# Editing a minibinder against a DUF4440 protein

The target is a DUF4440 domain-containing protein from Hyphomicrobiales.

Target sequence: MKTTGRNRVAAATLSVAALLSLAWPSDVGAQEADVKAAIDASQAAIHARDVGAIAKVWSHGADVTLVNPGDKTVAVGWDAVRGRWEAVFTILSGVDIKQTDGPYITVTDTIAHAVGIVHVGLRFKSQEAREADFVETDVLRKQDGRWLVVSHTAKPL

Starting minibinder: EEEEEEFENFLYDPERARALHRFAKSFVAKYKLSPSSFEKVVSAAIDYLKERRENGDDPPPDITGEELEELLDDYFDENYDNEEFREKLQ

The predicted pose of the binder on its target:
Amino acid sequence: MKTTGRNRVAAATLSVAALLSLAWPSDVGAQEADVKAAIDASQAAIHARDVGAIAKVWSHGADVTLVNPGDKTVAVGWDAVRGRWEAVFTILSGVDIKQTDGPYITVTDTIAHAVGIVHVGLRFKSQEAREADFVETDVLRKQDGRWLVVSHTAKPL
Amino acid sequence: EEEEEEFENFLYDPERARALHRFAKSFVAKYKLSPSSFEKVVSAAIDYLKERRENGDDPPPDITGEELEELLDDYFDENYDNEEFREKLQ
């Protein structure tokens, strides 16, 4: 029950014949799993409060957007998005994220959309702690074989 | 109570949090401190702002990032001649 995938017997040819397709899995579940992995990597980067890790899971385009809980404006473009993450990580001493509903993922060829609920524990460098639930929406784009975040919104429930 | 939430909300504002980041990065560079001093400078700045609130001397709630950065610059520069203060940041 295998469909053609990357058929590389004859070489890296793009001919339609080569494309019969030898044996690639072409199912929504594999794409959804890859998107889920990218979301997990984003959450791990936030957990680590690691801007370098954020940079590896986000697209660096001029079109990316971010709205974190409590934001009054949209960060637009990678420099603004990176700065916003730097800012929030500066004032936090801990972040714990647990997915409690979803994420519910829809995938096209190169675009994915995900919505879910997370429970988040925050510790501030002021030594106060909070717990809250947030709805998260993520848009991802497949670039060079990788799913990268292009938009993230998190709002308290 | 609400005042404690308001302090963390004050910090969480992206313009002010970014100002805190810029201040600490600039201060570490200005005095040629080690990278580990960045976190100590941030913590000391947060402690200072919290102390101001506890003493009824909150910064204005609409303070801009630039104004916050200047407030922190002034305080830290004024106190950096003190050896005990310097040791706390290193």

All structures and binding outcomes here are computational predictions, and none has been measured.

## Glu8 to Val

Changing Glu8 to Val in the binder's first helix raises predicted affinity. The glutamate lies against the target's Phe124 and Glu128 and hydrogen bonds to Ser126. Valine gives up that bond, keeps the packing and also reaches the target's Arg130, while the binder's Lys50 gains a salt bridge to Glu128. A small nonpolar group probably suits this spot better than an acid wedged between an aromatic ring and another acid. This variant becomes the best design so far.

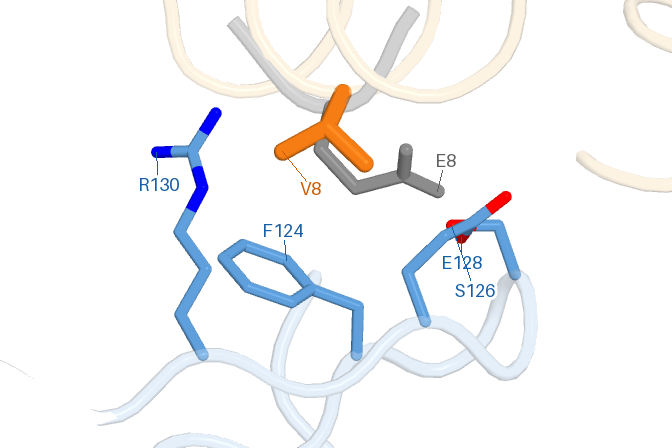
Glu8 to Val beside target Phe124, Ser126, Glu128 and Arg130, with the old side chain gray, the new one orange and the target's residues blue. In every panel, a dashed line is a polar contact in that particular model; only those that persist from model to model count as bonds in the text.

## Ala17 to Val

With Ala17 to Val in the second helix, predicted affinity falls. Alanine rests on the target's Ala87, and valine adds Ile91. Nearby contacts shift, however: the binder's Pro14 leaves the target's Arg84, and Arg18 pairs with the target's Asp71 but also approaches the like-charged Arg84. The branched side chain may be too bulky for the helix to sit as before. Ala17 stays.

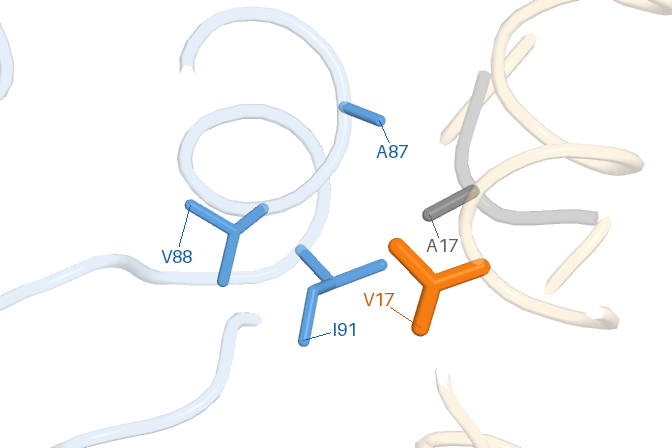
Ala17 to Val near target Ala87, Val88 and Ile91.

## Glu5 to Leu and Tyr12 to Asp

Together, Glu5 to Leu and Tyr12 to Asp have a negative predicted effect. Leucine in the first helix cannot keep Glu5's salt bridge to the target's Arg130. In the following loop, Tyr12 covers the target's Pro69, Val88, Ile91 and Phe124 and hydrogen bonds to the Pro69 backbone, whereas aspartate touches only Ile91. A short acid seems a poor match for this hydrophobic patch, but either edit could be responsible, and neither is kept.

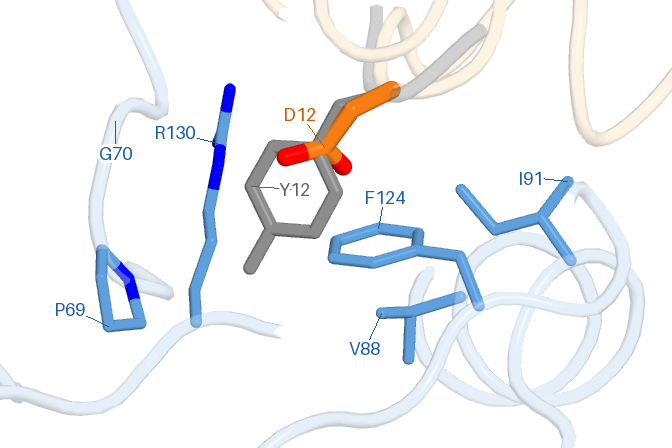
Tyr12 to Asp among target Pro69, Val88, Ile91 and Phe124.

## Pro14 to Ile and Val42 to Ala

Predicted affinity rises when Pro14 to Ile is paired with Val42 to Ala. Isoleucine in the second helix leans on the target's Arg84, as proline does. In the third helix, position 42 switches from the target's Thr90 to Lys125, and the binder's Glu39 gains a salt bridge to the target's Arg49. The smaller alanine may let that helix settle differently, though the edits are not separated here. Both join Val8 in the best design so far.

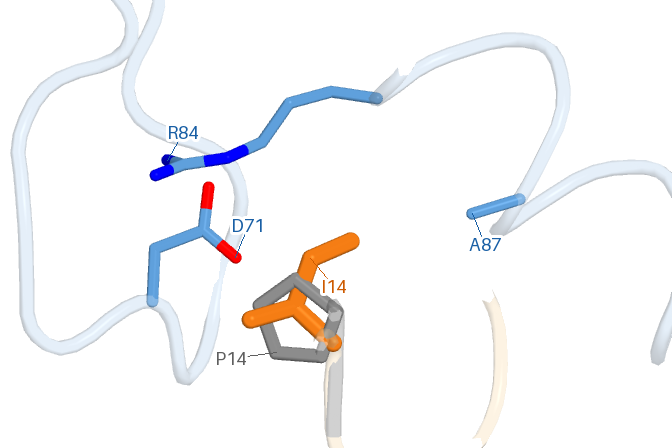
Pro14 to Ile near target Asp71, Arg84 and Ala87.

## His21 to Phe and Glu39 to Asp

His21 to Phe with Glu39 to Asp leaves predicted affinity about the same. Phenylalanine takes histidine's place in the second helix, against the target's Glu86 and Thr90. Aspartate keeps the salt bridge to the target's Lys125 but loses the one to Arg49. Preserving a ring at one site and an acid at the other appears sufficient, and the design stays as it is.

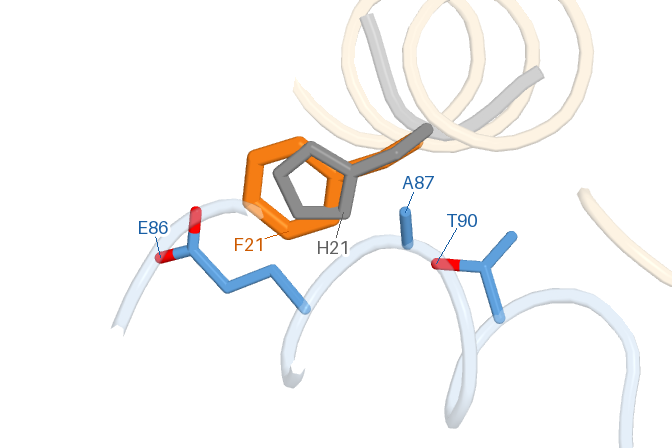
His21 to Phe beside target Glu86, Ala87 and Thr90.

## His21 to Tyr

On its own, His21 to Tyr has a neutral predicted effect. Tyrosine covers the same target residues, Glu86 and Thr90, and adds a hydrogen bond to Glu86. That bond may only replace bonds both groups could make with water. Histidine remains.

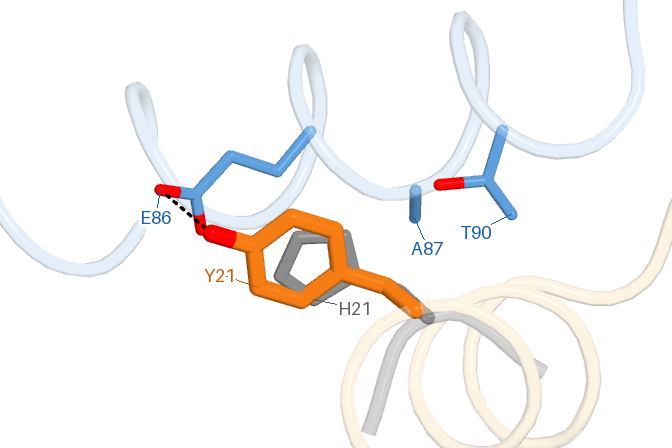
His21 to Tyr beside target Glu86, Ala87 and Thr90.

## Ile14 to Met

Swapping Ile14 to Met makes little difference to predicted affinity. Branched isoleucine and flexible methionine both lie against the target's Arg84, which suggests that this contact does not demand a particular shape. Isoleucine is retained.

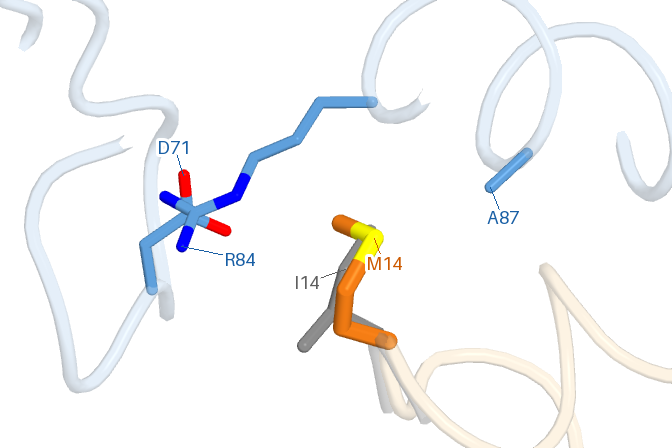
Ile14 to Met near target Asp71, Arg84 and Ala87.

## Leu20 to Asn and Ile46 to Ala

Combining Leu20 to Asn with Ile46 to Ala makes predicted affinity fall sharply, and the binder can no longer be placed reliably on the target. Before the edits, Leu20 grazes the target's Thr90 and Ile91, while Ile46 in the third helix presses against Lys125 and Ser126. Making one polar and shrinking the other probably removes hydrophobic support from the interface, and perhaps from the binder's own core. Both edits are dropped.

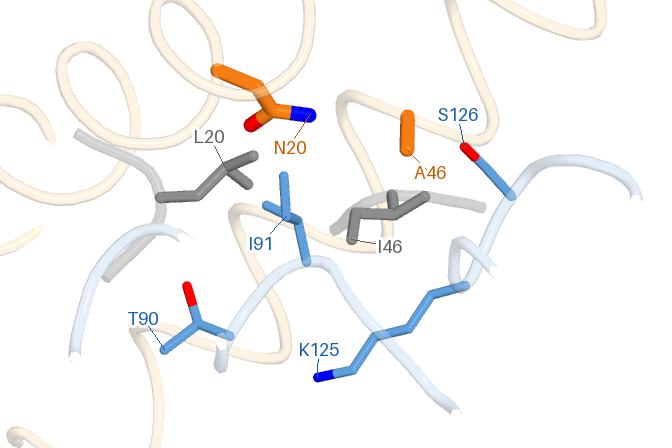
Leu20 to Asn and Ile46 to Ala with target Thr90, Ile91, Lys125 and Ser126.

## His21 to Glu

For His21 to Glu, the predicted effect is negative. Glutamate still touches the target's Glu86 and Thr90, but now places one negative charge next to another. The binder's Arg18 and Lys25 form new salt bridges to Glu86, apparently without making up the cost. Since uncharged rings are tolerated here, repulsion is a plausible cause. His21 stays.

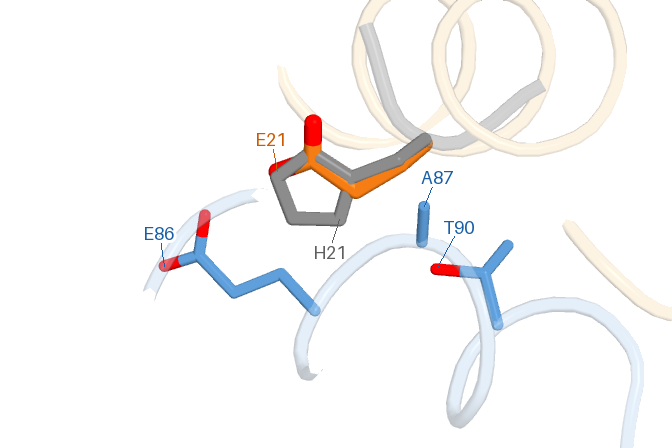
His21 to Glu beside target Glu86, Ala87 and Thr90.

## Glu5 to Asn and Lys50 to Arg

Glu5 to Asn plus Lys50 to Arg lowers predicted affinity. Position 5 only brushes the target's Arg130, before and after. Arginine keeps Lys50's hydrogen bond to the target's Ser126 backbone and its salt bridge to Glu128, and adds packing on Ser126. The binder's Ala17 loses a contact it has by now acquired with the target's Ile91, but these small shifts do not clearly explain the decline. Neither edit carries forward.

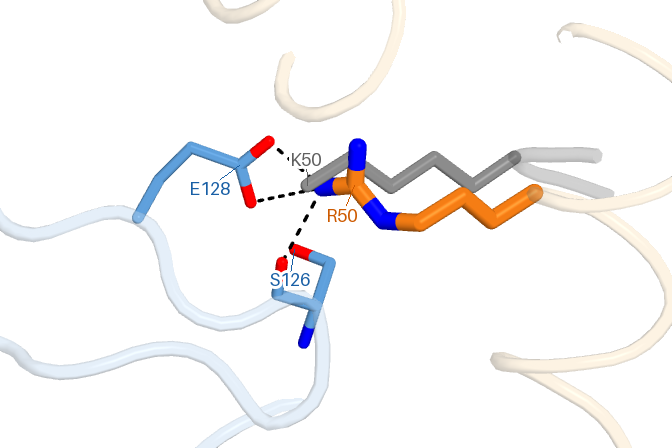
Lys50 to Arg beside target Ser126 and Glu128.

## Tyr12 to Met and Ile14 to Pro

After Tyr12 to Met and Ile14 to Pro, predicted affinity holds steady. Methionine keeps tyrosine's packing on the target's Ile91 and Phe124 but loses the hydrogen bond to Pro69, so hydrophobic cover may matter more than that bond. The restored proline only skims the target's Asp71, Arg84 and Ala87, another hint that position 14 is permissive. The best design so far is unchanged.

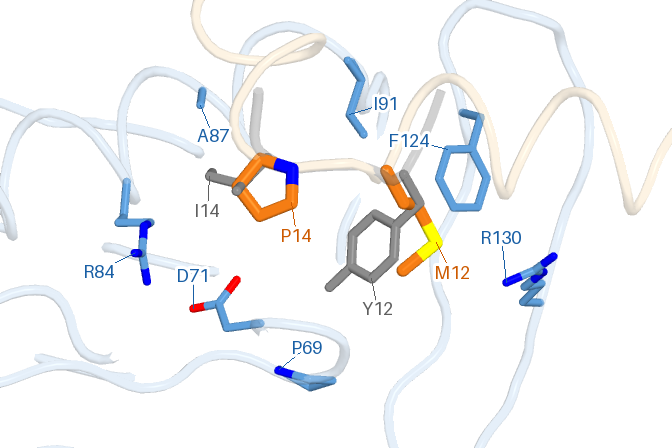
Tyr12 to Met and Ile14 to Pro with target Pro69, Arg84, Ile91 and Phe124.

## Glu5 to Leu and Glu39 to Lys

Glu5 to Leu alongside Glu39 to Lys has a strongly negative predicted effect, leaving no dependable model of the complex. Glu5 has little contact to lose, but Glu39 forms salt bridges with the target's Arg49 and Lys125. Lysine would turn that attraction into repulsion. The charge reversal is the likelier cause, since the earlier Leu5 variant still adopts a bound position, but it is not tested alone. The pair is discarded.

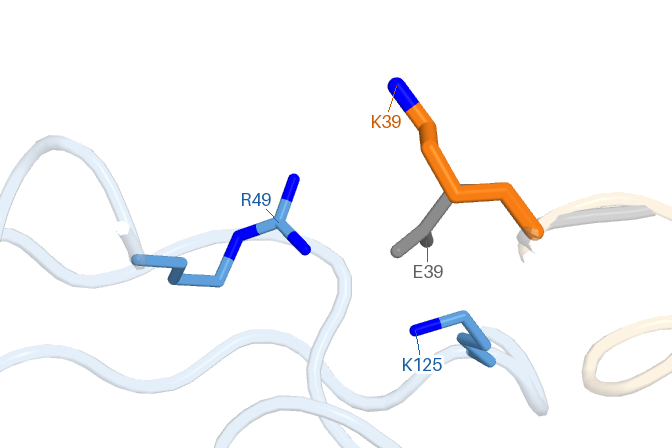
Glu39 to Lys near target Arg49 and Lys125, with the variant laid onto the earlier design's pose.

## Ile46 to Tyr

With the single edit Ile46 to Tyr, predicted affinity falls steeply, and the binding position becomes uncertain. Isoleucine fits against the target's loop at Lys125 and Ser126, where a long, rigid ring may simply lack room. Alongside the variant containing Ala46, this suggests a need for a medium-sized hydrophobic side chain. Ile46 is kept.

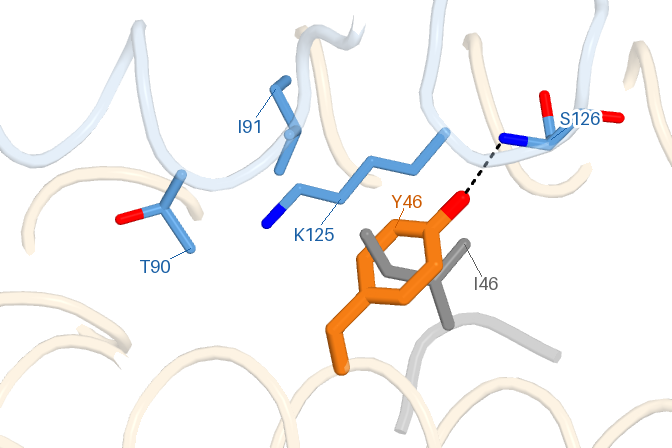
Ile46 to Tyr near target Thr90, Ile91, Lys125 and Ser126.

## Arg18 to Gln and Leu20 to Phe

The predicted effect of Arg18 to Gln with Leu20 to Phe is positive. Glutamine keeps arginine's contact with the target's Ala87 and removes a positive charge from the neighborhood of Arg84. Phenylalanine settles against the target's Ile91, which leucine only grazes. Meanwhile, the binder's Leu11 gains the target's Phe124, and Tyr12 trades Ile91 and its Pro69 hydrogen bond for Leu122. Fuller hydrophobic packing, less repulsion or both could explain the gain. This variant is now the best design so far.

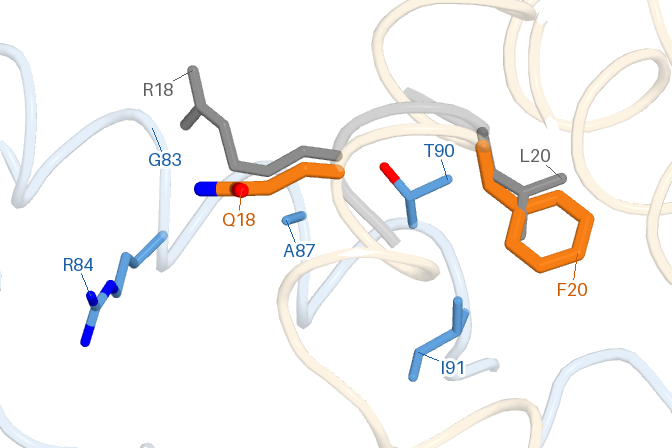
Arg18 to Gln and Leu20 to Phe with target Arg84, Ala87, Thr90 and Ile91.

## Glu4 to Ser and Asn9 to Asp

Glu4 to Ser and Asn9 to Asp, both in the first helix, leave predicted affinity essentially level. Serine removes a like-charge pairing with the target's Glu128, along with most of the packing there. Aspartate forms a salt bridge to the target's Arg130, where asparagine has no consistent contact. Both look electrostatically helpful, so the contacts do not explain the lack of gain. Neither is adopted.

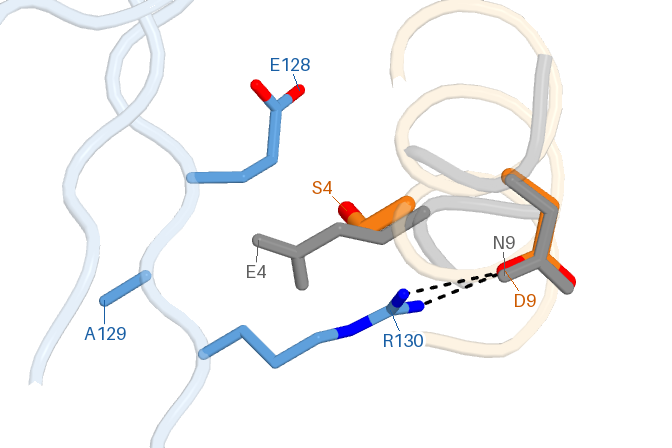
Glu4 to Ser and Asn9 to Asp near target Glu128, Ala129 and Arg130.

## Glu4 to Ala and Leu11 to Lys

Pairing Glu4 to Ala with Leu11 to Lys brings a large fall in predicted affinity, with no trustworthy bound arrangement. Glu4 sits against the target's Glu128, and Leu11 against Phe124. Because a small serine is tolerated at position 4, suspicion falls on the lysine, which would put a charge into a hydrophobic contact. The edits are not tested separately, and both are set aside.

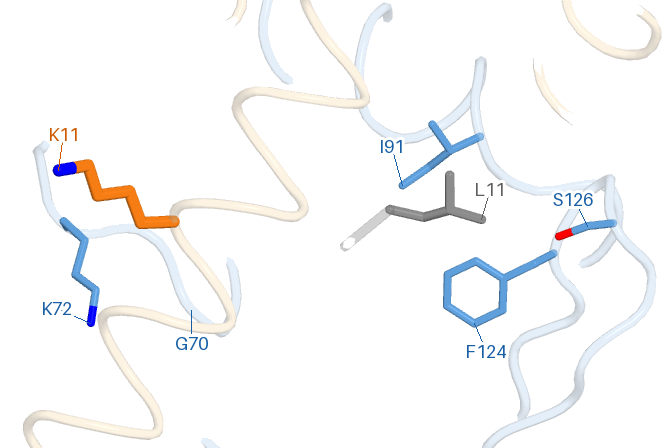
Leu11 to Lys near target Lys72, Ile91 and Phe124, with the variant laid onto the earlier design's pose.

## Glu4 to Ser and His21 to Tyr

Predicted affinity hardly moves with Glu4 to Ser and His21 to Tyr. Serine again retreats from the target's Glu128, and tyrosine again hydrogen bonds to Glu86, while the binder's Tyr12 loses the target's Leu122. Both edited sites seem tolerant of these replacements, and the design keeps Glu4 and His21.

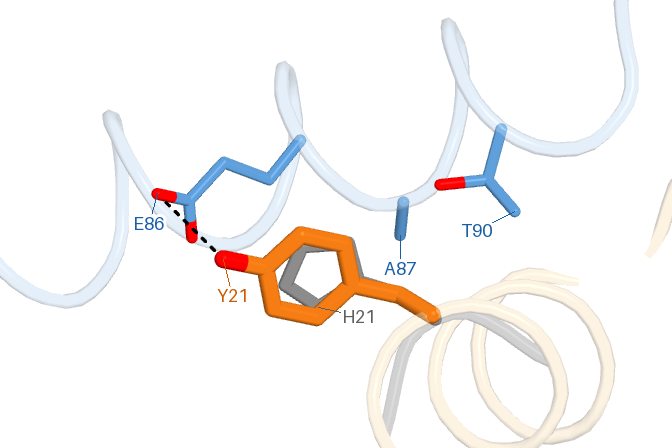
His21 to Tyr with target Glu86, Ala87 and Thr90.

## Tyr12 to Met and Glu39 to Asp

Tyr12 to Met combined with Glu39 to Asp produces no clear predicted change. Methionine holds the target's Phe124 but not Leu122, and aspartate preserves the salt bridge to Lys125. The binder's Ser43 gains contact with Lys125, while Phe20 loses the target's Ile91. Each replacement retains the hydrophobic or acidic character its site seems to need, but neither is kept.

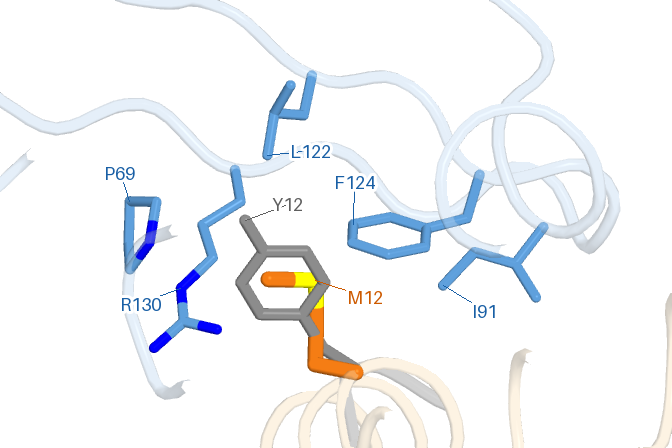
Tyr12 to Met among target Ile91, Leu122 and Phe124.

## What this target wants from a binder

The best design overall carries Glu8 to Val, Pro14 to Ile, Arg18 to Gln, Leu20 to Phe and Val42 to Ala. Its predicted affinity is far higher than the starting design's, and its interface is modelled with confidence.

Final sequence: EEEEEEFVNFLYDIERAQAFHRFAKSFVAKYKLSPSSFEKVASAAIDYLKERRENGDDPPPDITGEELEELLDDYFDENYDNEEFREKLQ

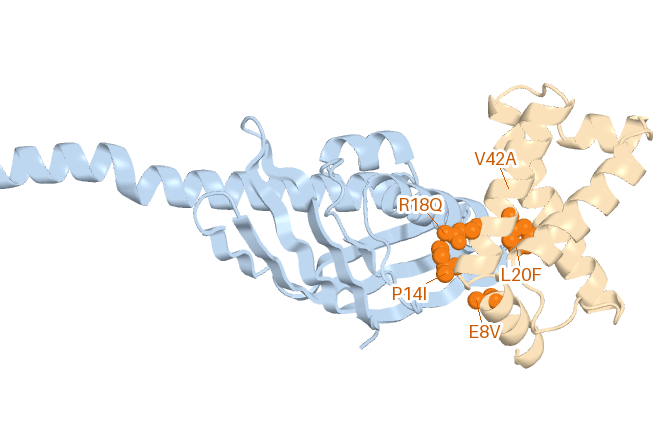
The final complex, with the target pale blue, the binder pale orange and the side chains that differ from the start as orange spheres.

The predictions favor hydrophobic cover over the target's Phe124 and Ile91. On the binder, Val8, Leu11 and either Tyr or Met at 12 cover Phe124. A small Ala17, Phe20 and a medium-sized Ile46 meet Ile91, with Ile46 and Ala42 also fitting against the target's Lys125.

Around this core, the predictions favor an acid at binder position 39 facing Lys125, and they retain Lys50, which meets the target's Ser126 backbone and Glu128. Position 21 accepts His, Phe or Tyr against the target's Glu86 and Thr90. Positions 4 and 14 appear forgiving, and an extra hydrogen bond or salt bridge does not reliably help.

The clearest things to avoid, each tested alone, are Val17, Glu21 and Tyr46. Paired edits also argue, less directly, against a charge at 11 or 12, a polar residue at 20, a positive charge at 39 and a very small side chain at 46.